Reading the interface between a minibinder and a TIGR00725 family protein

An asparagine stands out on this TIGR00725 family protein, offering hydrogen bonds in a site made largely of leucine, isoleucine and valine. Every structure and outcome here reflects a computational prediction of the interface, not a laboratory measurement.

Target sequence: MSVIGPGSCDADVHAAAYALGQGLARLGVAVVTGGLGGVMEAASAGAQSQGGLTIGILPGTRLEDANVYVQVPVVTGISHMRNVLVVLNGDVIVAVEGGWGTLSEFAFARKMGKVVVAMGKWSTLPDAIPAQDPASAVAAVRRQLGAMFPDWAPPHAW

Starting binder, 65 residues: DRSRIRFEGDRATGRLAAYDEDGEEIESLRAAFEDRGLDPETLRRVFERLRRSFRRLVEFLRRLR

Predicted starting complex, target first:
């Protein structure tokens, strides 16, 4: 699972990303981000709070650039091109908020045939699966993972 | 004690490797993940996908030159 969004965010967006991370971890899936601040940090923190696996794909070579909630940082040294890796390494992409950077990742994800669950302003884009809140986004991810992997089920799917 | 390993890509070669907290290359990912309470099957899949995607991306970038 990959979560994309801005490297800085207000408290409301932070709370949404945190709750999203919690819900994704409860599905038993890894949370992949760009490993920095804002939405990336909030989603990682939420996932870690639920015992979930967090991975951060960093643009530079400095391990210390990763937020403290990233369990497995990935040092790449390829700068902005690391955003492609974040998208490629997610089965489903969740877009929380953001500007041109998030839009470019969204567009690349769709070009590569990745399912994008979109919150906020991205929810109105034609190929997005809209989600009004973190719980709806998690439910959409669960449905997409079930469709992609018929033998997969979350820990409490009974 | 061993809660934070890292994956590191070499942009010159396109190779990806894993390193422990002391900076030493990990030869057995399964053992290292298990020792730290990490899900070895999930992390192995993530590492393999990253390894392939990082190599392809680096190869693509070289062609732009």
């Amino acid at each position: 699972m990959s979560v994309i969004g801005p490297g800085s965010c207000d408290a409301d967006v932070h709370a949404a990303a945190y709750a999203l991370g919690q819900g994704l971890a409860r599905l038993g899936v890894a949370v992949v981000t760009g490993g920095l601040g804002g939405v990336m940090e909030a989603a990682s923190a939420g996932a870690q709070s639920q015992g979930g696996l967090t991975i951060g794909i960093l643009p530079g070579t400095r391990l210390e650039d990763a937020n403290v909630y990233v369990q497995v940082p990935v040092v790449t040294g390829i700068s902005h091109m690391r955003n492609v890796l974040v998208v490629l390494n997610g089965d489903v992409i969740v877009a929380v908020e953001g500007g041109w950077g998030t839009l470019s990742e969204f567009a690349f994800a769709r070009k590569m045939g990745k399912v994008v669950v979109a919150m906020g302003k991205w929810s109105t884009l034609p190929d997005a699966i809209p989600a009004q809140d973190p719980a709806s986004a998690v439910a959409a991810v669960r449905r997409q993972l079930g469709a992609m992997f018929p033998d997969w089920a979350p820990p409490h799917a009974w | 004690d061993r809660s934070r390993i890292r994956f590191e890509g070499d942009r010159a070669t396109g190779r990806l490797a894993a390193y422990d907290e002391d900076g030493e290359e990990i030869e057995s990912l399964r053992a290292a993940f298990e020792d730290r309470g990490l899900d070895p099957e999930t992390l192995r899949r993530v590492f393999e996908r990253l390894r392939r995607s990082f190599r392809r991306l680096v190869e693509f970038l070289r062609r732009l030159r």

That asparagine, target N89, meets R49, L50 and S53 on the binder's second helix. The binder's first strand pairs with the target backbone at P73 and V75. Each step swaps binder residues in the baseline, the best design so far, and the swaps carry forward only where stated.

Step 1. R6T, L43A, L50M and F54V come together. R6 rests on target L63 and P73, while the three helix residues cover a patch including target I55, V74 and I78. Their predicted effect on binding is to reduce it sharply. No reliable bound arrangement emerges. Lost hydrophobic bulk may contribute, but no single swap can be blamed.

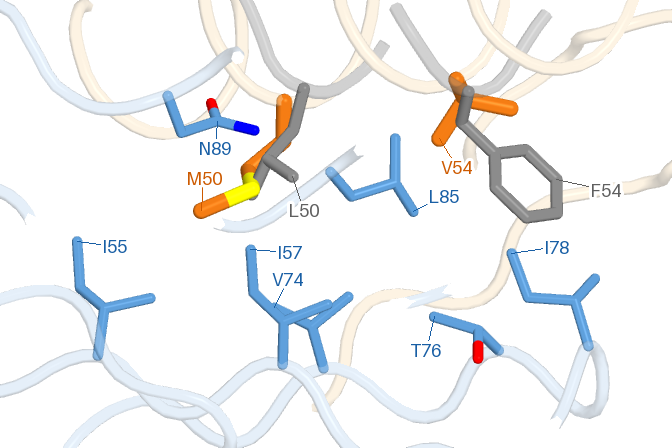
L50M and F54V near target V74, I78 and N89, with old side chains gray, new ones orange and target residues blue. Each close-up shows one of several predicted models, with close polar atoms joined by dashes; the text goes by what most predictions agree on, which may be fewer bonds.

Step 2. R6F and E8R alter the strand, where R6 touches target L63 and P73, and E8 touches target V75. The predicted consequence is preserved binding. Both new side chains keep those partners, though binder T42 leaves target L53. A neutral pair can mean two harmless swaps or two that cancel.

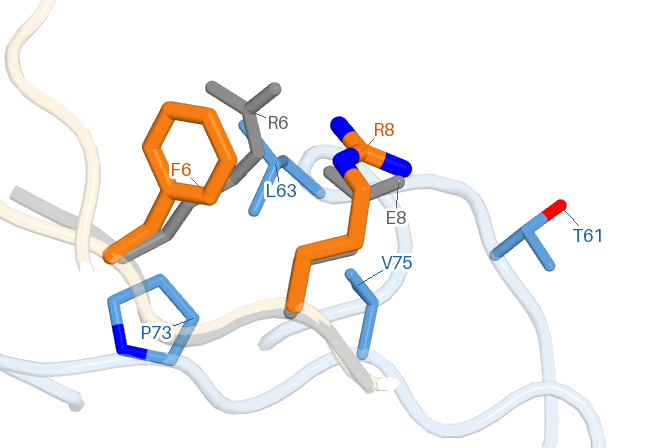
R6F and E8R beside target L63, P73 and V75.

Step 3. F7Y, E8H, L43A and R49L span strand and helix. F7 and E8 lie along target V72, V74 and V75, L43 reaches target L53, and R49 forms a salt bridge with target D91. Basically, the set pushes predicted binding far downward. The binder has no dependable placement, so the lost salt bridge is only one suspect.

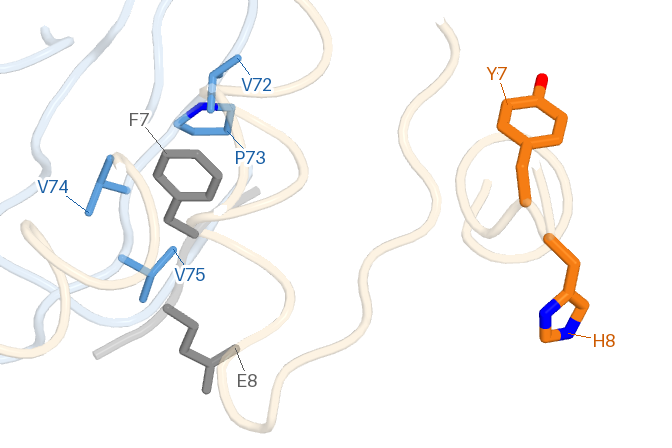
F7Y and E8H, laid onto the baseline's pose, beside target V72 through V75.

Step 4. E8R, at the contact with target V75, joins E27D, in a loop with no stable target partner. The predicted outcome is a loss of affinity. R8 still touches V75 and D27 stays unengaged, so the contacts do not explain the drop.

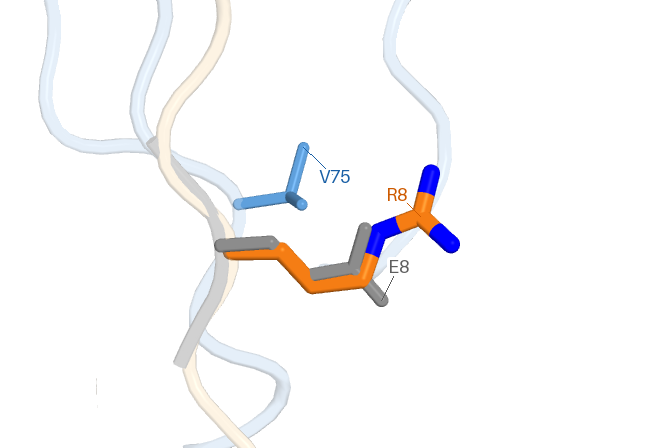
E8R next to target V75.

Step 5. L38I changes a loop residue that grazes target L53 and Q71, and L57F changes a helix residue against target I78, M81 and L85. With these swaps, the modelled interaction is undermined. F57 trades L85 for target V84, while binder T42 and L50 lose target L53 and V74, respectively. The larger ring may nudge the helix out of place.

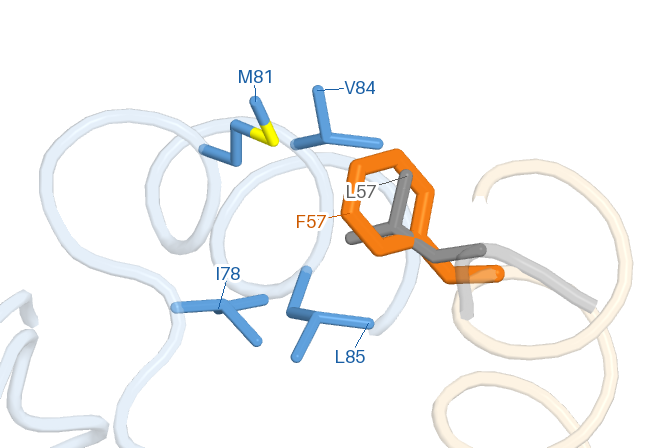
L57F among target I78, M81, V84 and L85.

Step 6. R6E, R11Y, L50Y and F54V replace residues whose target partners include P73, the G77 backbone, V74 and I78, respectively. What this variant does to predicted binding is reduce it greatly. No trustworthy complex remains to inspect. Crowding by Y50 and a gap left by V54 are both possible.

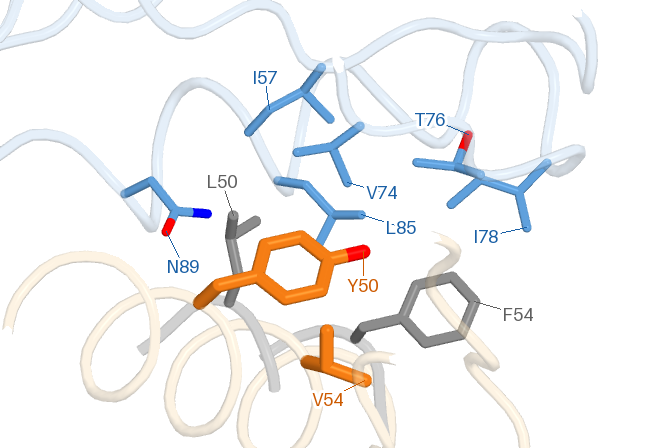
L50Y and F54V near target V74, T76, I78 and N89.

Step 7. E8R now comes alone, changing the side chain over target V75. The computed consequence is weakened binding. R8 keeps V75, but binder R6 loses target P73 and binder T42 loses target L53. Neighboring arginines on one face of the strand may repel each other, which would explain why R6F offsets this swap in step 2.

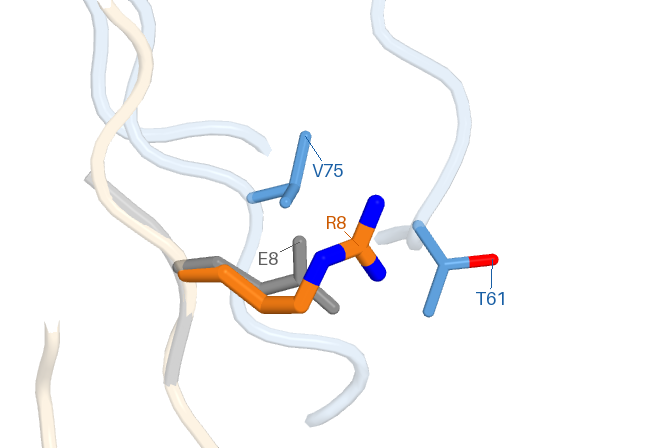
E8R with target T61 and V75.

Step 8. T42A trims a helix residue that leans on target L53. Basically, it moves expected binding nowhere. A42 only brushes L53, suggesting that the threonine's contact contributes little.

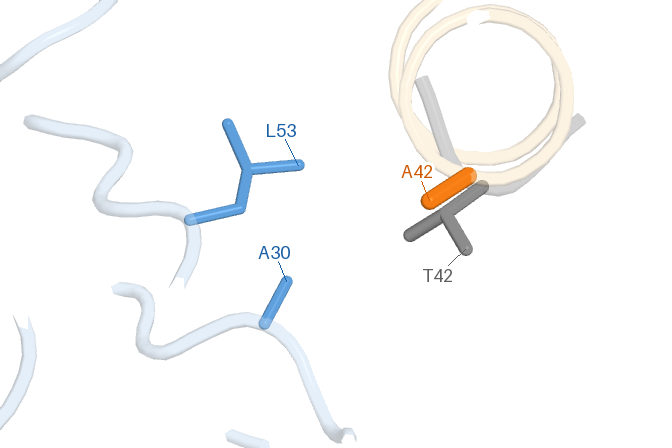
T42A near target A30 and L53.

Step 9. E8D shortens the side chain on target V75, and R49E reverses the charge beside target N89, D91 and K114. The predicted outcome is a large loss of affinity. The binder finds no convincing position. Repulsion between E49 and target D91 is a plausible cause, although E8D may share the blame.

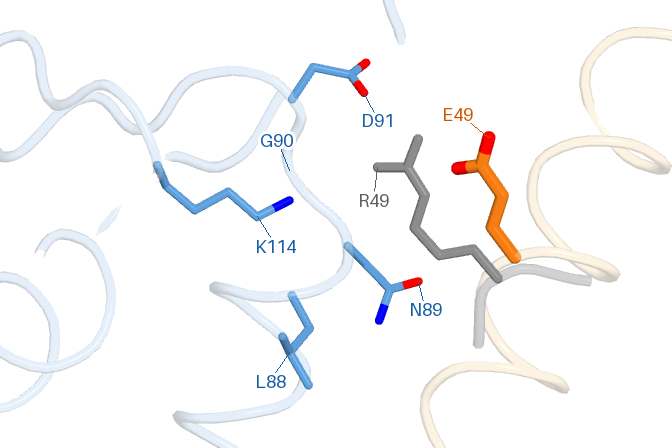
R49E near target N89, D91 and K114.

Step 10. R6F and E8R, over target L63, P73 and V75, return with E24R and L43G. E24 has no lasting contact, whereas L43 sits against target L53, I55 and V72. Due to these swaps, the predicted interaction is reinforced, and all four enter the baseline. G43 hardly reaches L53, but binder F33 and L38 now settle onto it. Comparison with step 2 points to E24R, L43G or both, and glycine may make room for those neighbors.

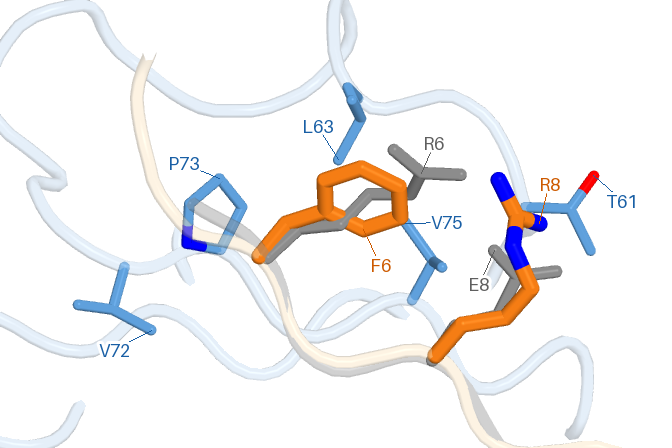
R6F and E8R with target L63, V72, P73 and V75.

Step 11. R11K changes the loop residue that hydrogen-bonds to the backbone of target G77. What it does to modelled binding is essentially nothing. K11 keeps the bond, and binder F6 adds a contact with target V75. Either long, positive side chain seems to serve.

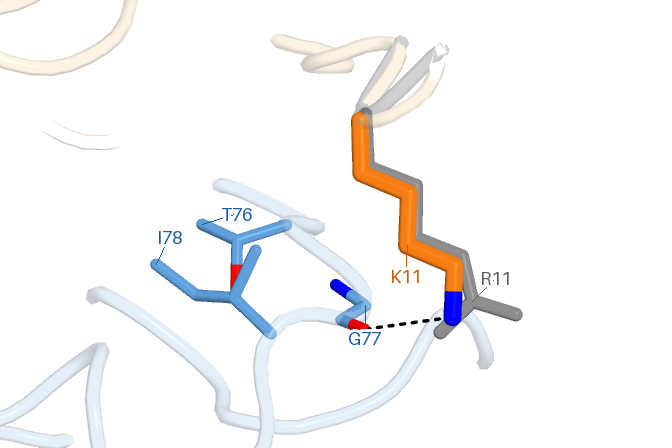
R11K beside target T76, G77 and I78.

Step 12. D1S, at the binder's tip, and V58M, in its second helix, replace residues with no regular target contact. The predicted consequence is strengthened binding, and both are kept. M58 reaches target I78 and binder F6 gains target V75, while binder F54 and L57 give up some contacts. S1 remains free, so methionine's reach is the likelier cause, though it is not tested alone.

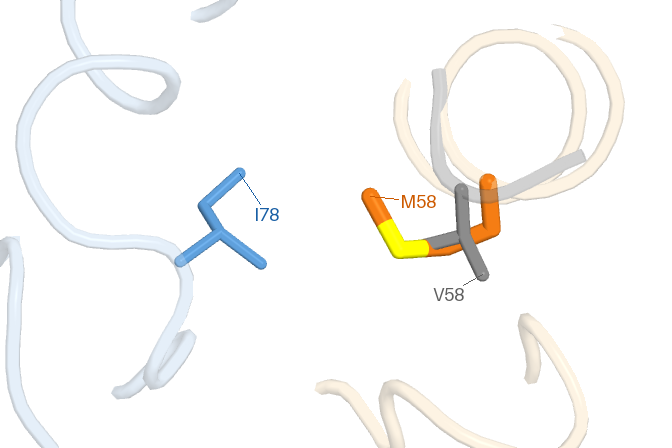
V58M next to target I78.

Step 13. F54V and L61M alter the helix, where F54 now lies on target I78 and L61 skims target M81. Basically, the pair pushes computed binding downward. V54 shifts to target L85, M61 engages I78 and M81, and binder R11 bonds to target G77. These contacts may not repay the loss of the aromatic ring.

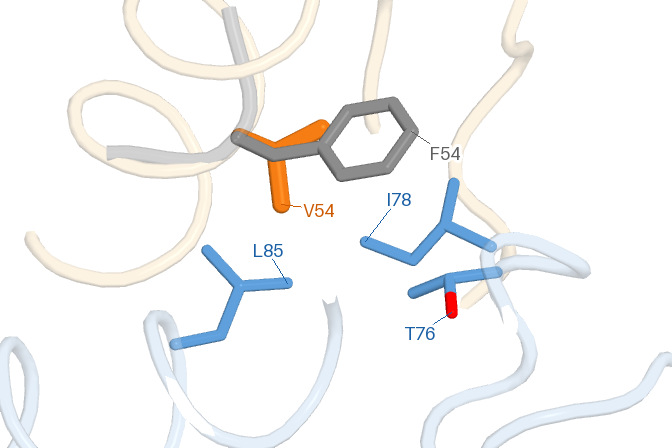
F54V among target T76, I78 and L85.

Step 14. G43V adds a side chain where glycine scarcely meets target L53. The predicted outcome is lower affinity. V43 touches L53, but binder F33 and L38 both lose it, supporting the idea that space at position 43 lets them approach.

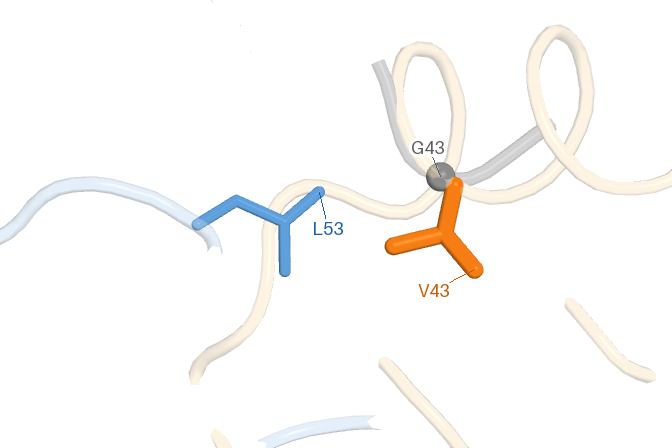
G43V next to target L53.

Step 15. R4G removes a loop side chain that hydrogen-bonds to the backbone of target V70. Due to R4G, the modelled interaction is reinforced, and the swap joins the baseline. G4 has no stable partner, but binder S3 now lies against target Q71 and bonds with its backbone, while binder F6 leaves target V75. Glycine's flexibility probably lets the strand pairing extend.

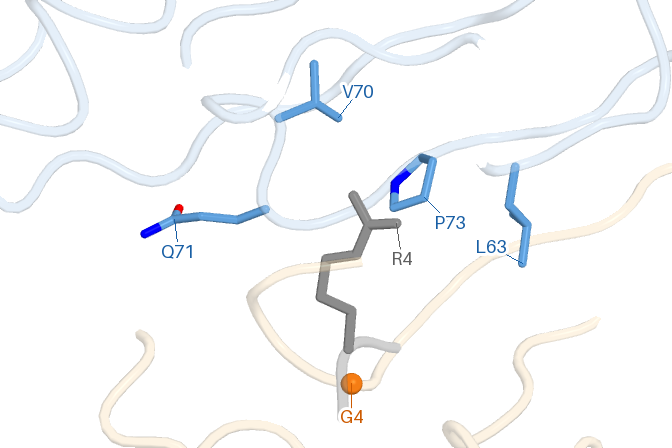
R4G near target V70, Q71 and P73.

Step 16. F6R and R8E restore the original residues over target L63, P73 and V75, while R11P and M58Y change those at target G77 and I78. Their expected effect on binding is to reduce it. The strand keeps its partners, but P11 loses the G77 bond, Y58 leaves I78, and binder L57 loses target V84. Proline cannot donate a hydrogen bond, and tyrosine may fit poorly where flexible methionine sits.

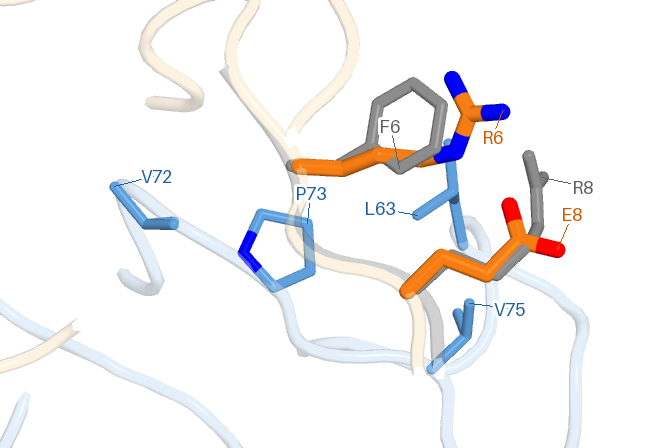
F6R and R8E beside target L63, P73 and V75.

Step 17. F6G, F7A, S53T and F54I come together. F6 and F7 cover target L63 and V72 through V74, S53 meets target L88 and N89, and F54 now touches target T76 and L85. The predicted consequence is weakened binding. Backbone pairing survives and T53 keeps both partners, but G6 makes little contact, A7 loses V72 and I54 loses T76. Removing three rings probably outweighs new contacts from binder R2 and I5.

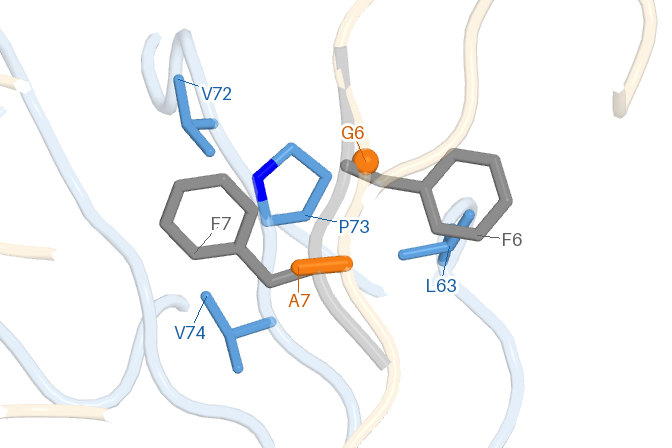
F7A and F6G near target L63, V72, P73 and V74.

Step 18. F6A shrinks the residue on target L63 and P73, and L38G removes a side chain from target L53. Basically, the pair drives predicted binding steeply downward. A6 retains its partners, but binder G38 and T42 lose L53 and binder L61 loses target M81. Binder R2 and R8 gain hydrogen bonds, which apparently cannot replace the hydrophobic cover.

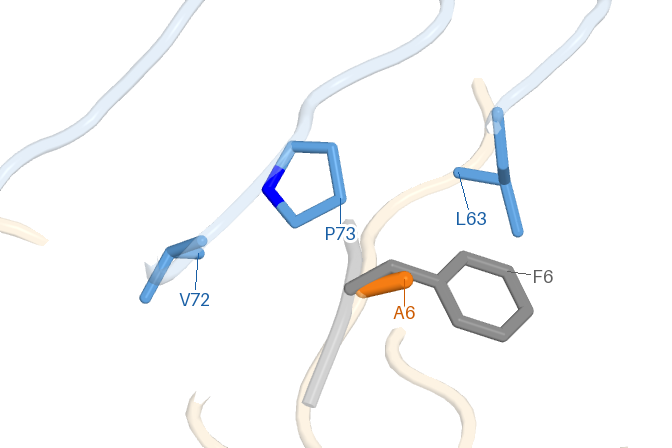
F6A beside target L63, V72 and P73.

Step 19. F7M, R11K, L38H and L50A change residues whose target partners include V72, G77, L53 and V74, respectively. The predicted outcome is little change in affinity. M7, K11 and H38 preserve their contacts. A50 loses V74 but keeps its backbone bond to target N89, binder T42 loses L53, and binder R2 and R8 gain hydrogen bonds. The replacements seem to do enough of the same jobs.

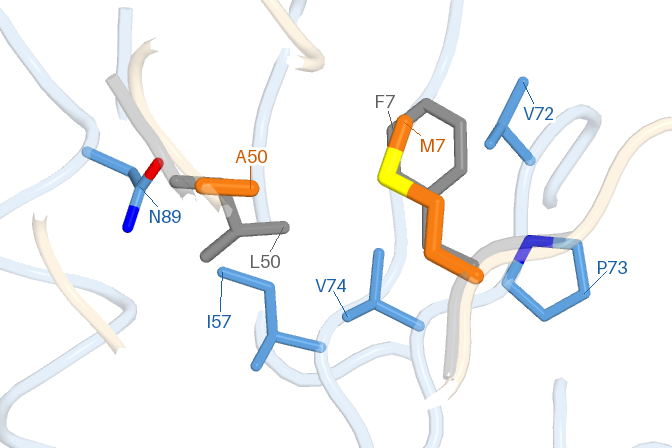
F7M and L50A near target V72, V74 and N89.

The best design is the baseline from step 15, carrying D1S, R4G, R6F, E8R, E24R, L43G and V58M. It is predicted to bind far better than the start, with a confidently modelled interface.

Final binder: SRSGIFFRGDRATGRLAAYDEDGREIESLRAAFEDRGLDPETGRRVFERLRRSFRRLMEFLRRLR

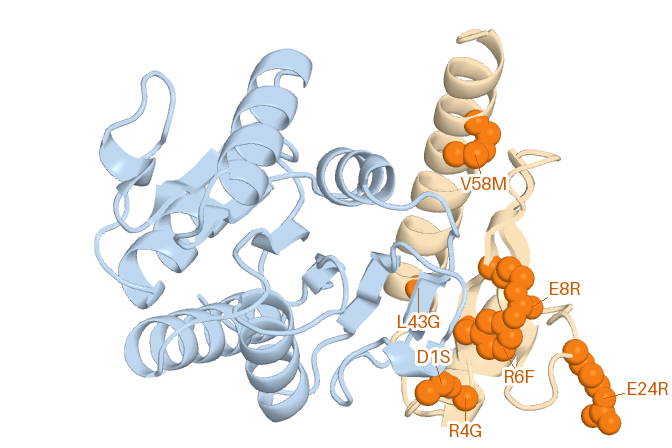
The final complex, with the target pale blue, the binder pale orange and side chains that differ from the start as orange spheres.

The predictions favor a binder strand whose positions 7 and 9 pair with target P73 and V75, with glycine at 4 letting S3 reach target Q71. They favor phenylalanine at 6 when 8 is arginine, and a sizable hydrophobic residue at 7. Arginine or lysine at 11 bonds to target G77. Around target L53, the preferred arrangement is glycine at binder position 43, with F33 and a substantial side chain at 38 providing cover.

Along the binder's helix, the favored designs keep R49 opposite target D91, a small hydroxyl side chain at 53 for target N89, and F54, L57 and M58 on the hydrophobic patch around target I78 and L85. The clearest things to avoid are valine at 43 and arginines at both 6 and 8. On evidence from combined swaps only, the predictions also disfavor replacing R49, shrinking F54, enlarging L57, proline at 11 and glycine at 38.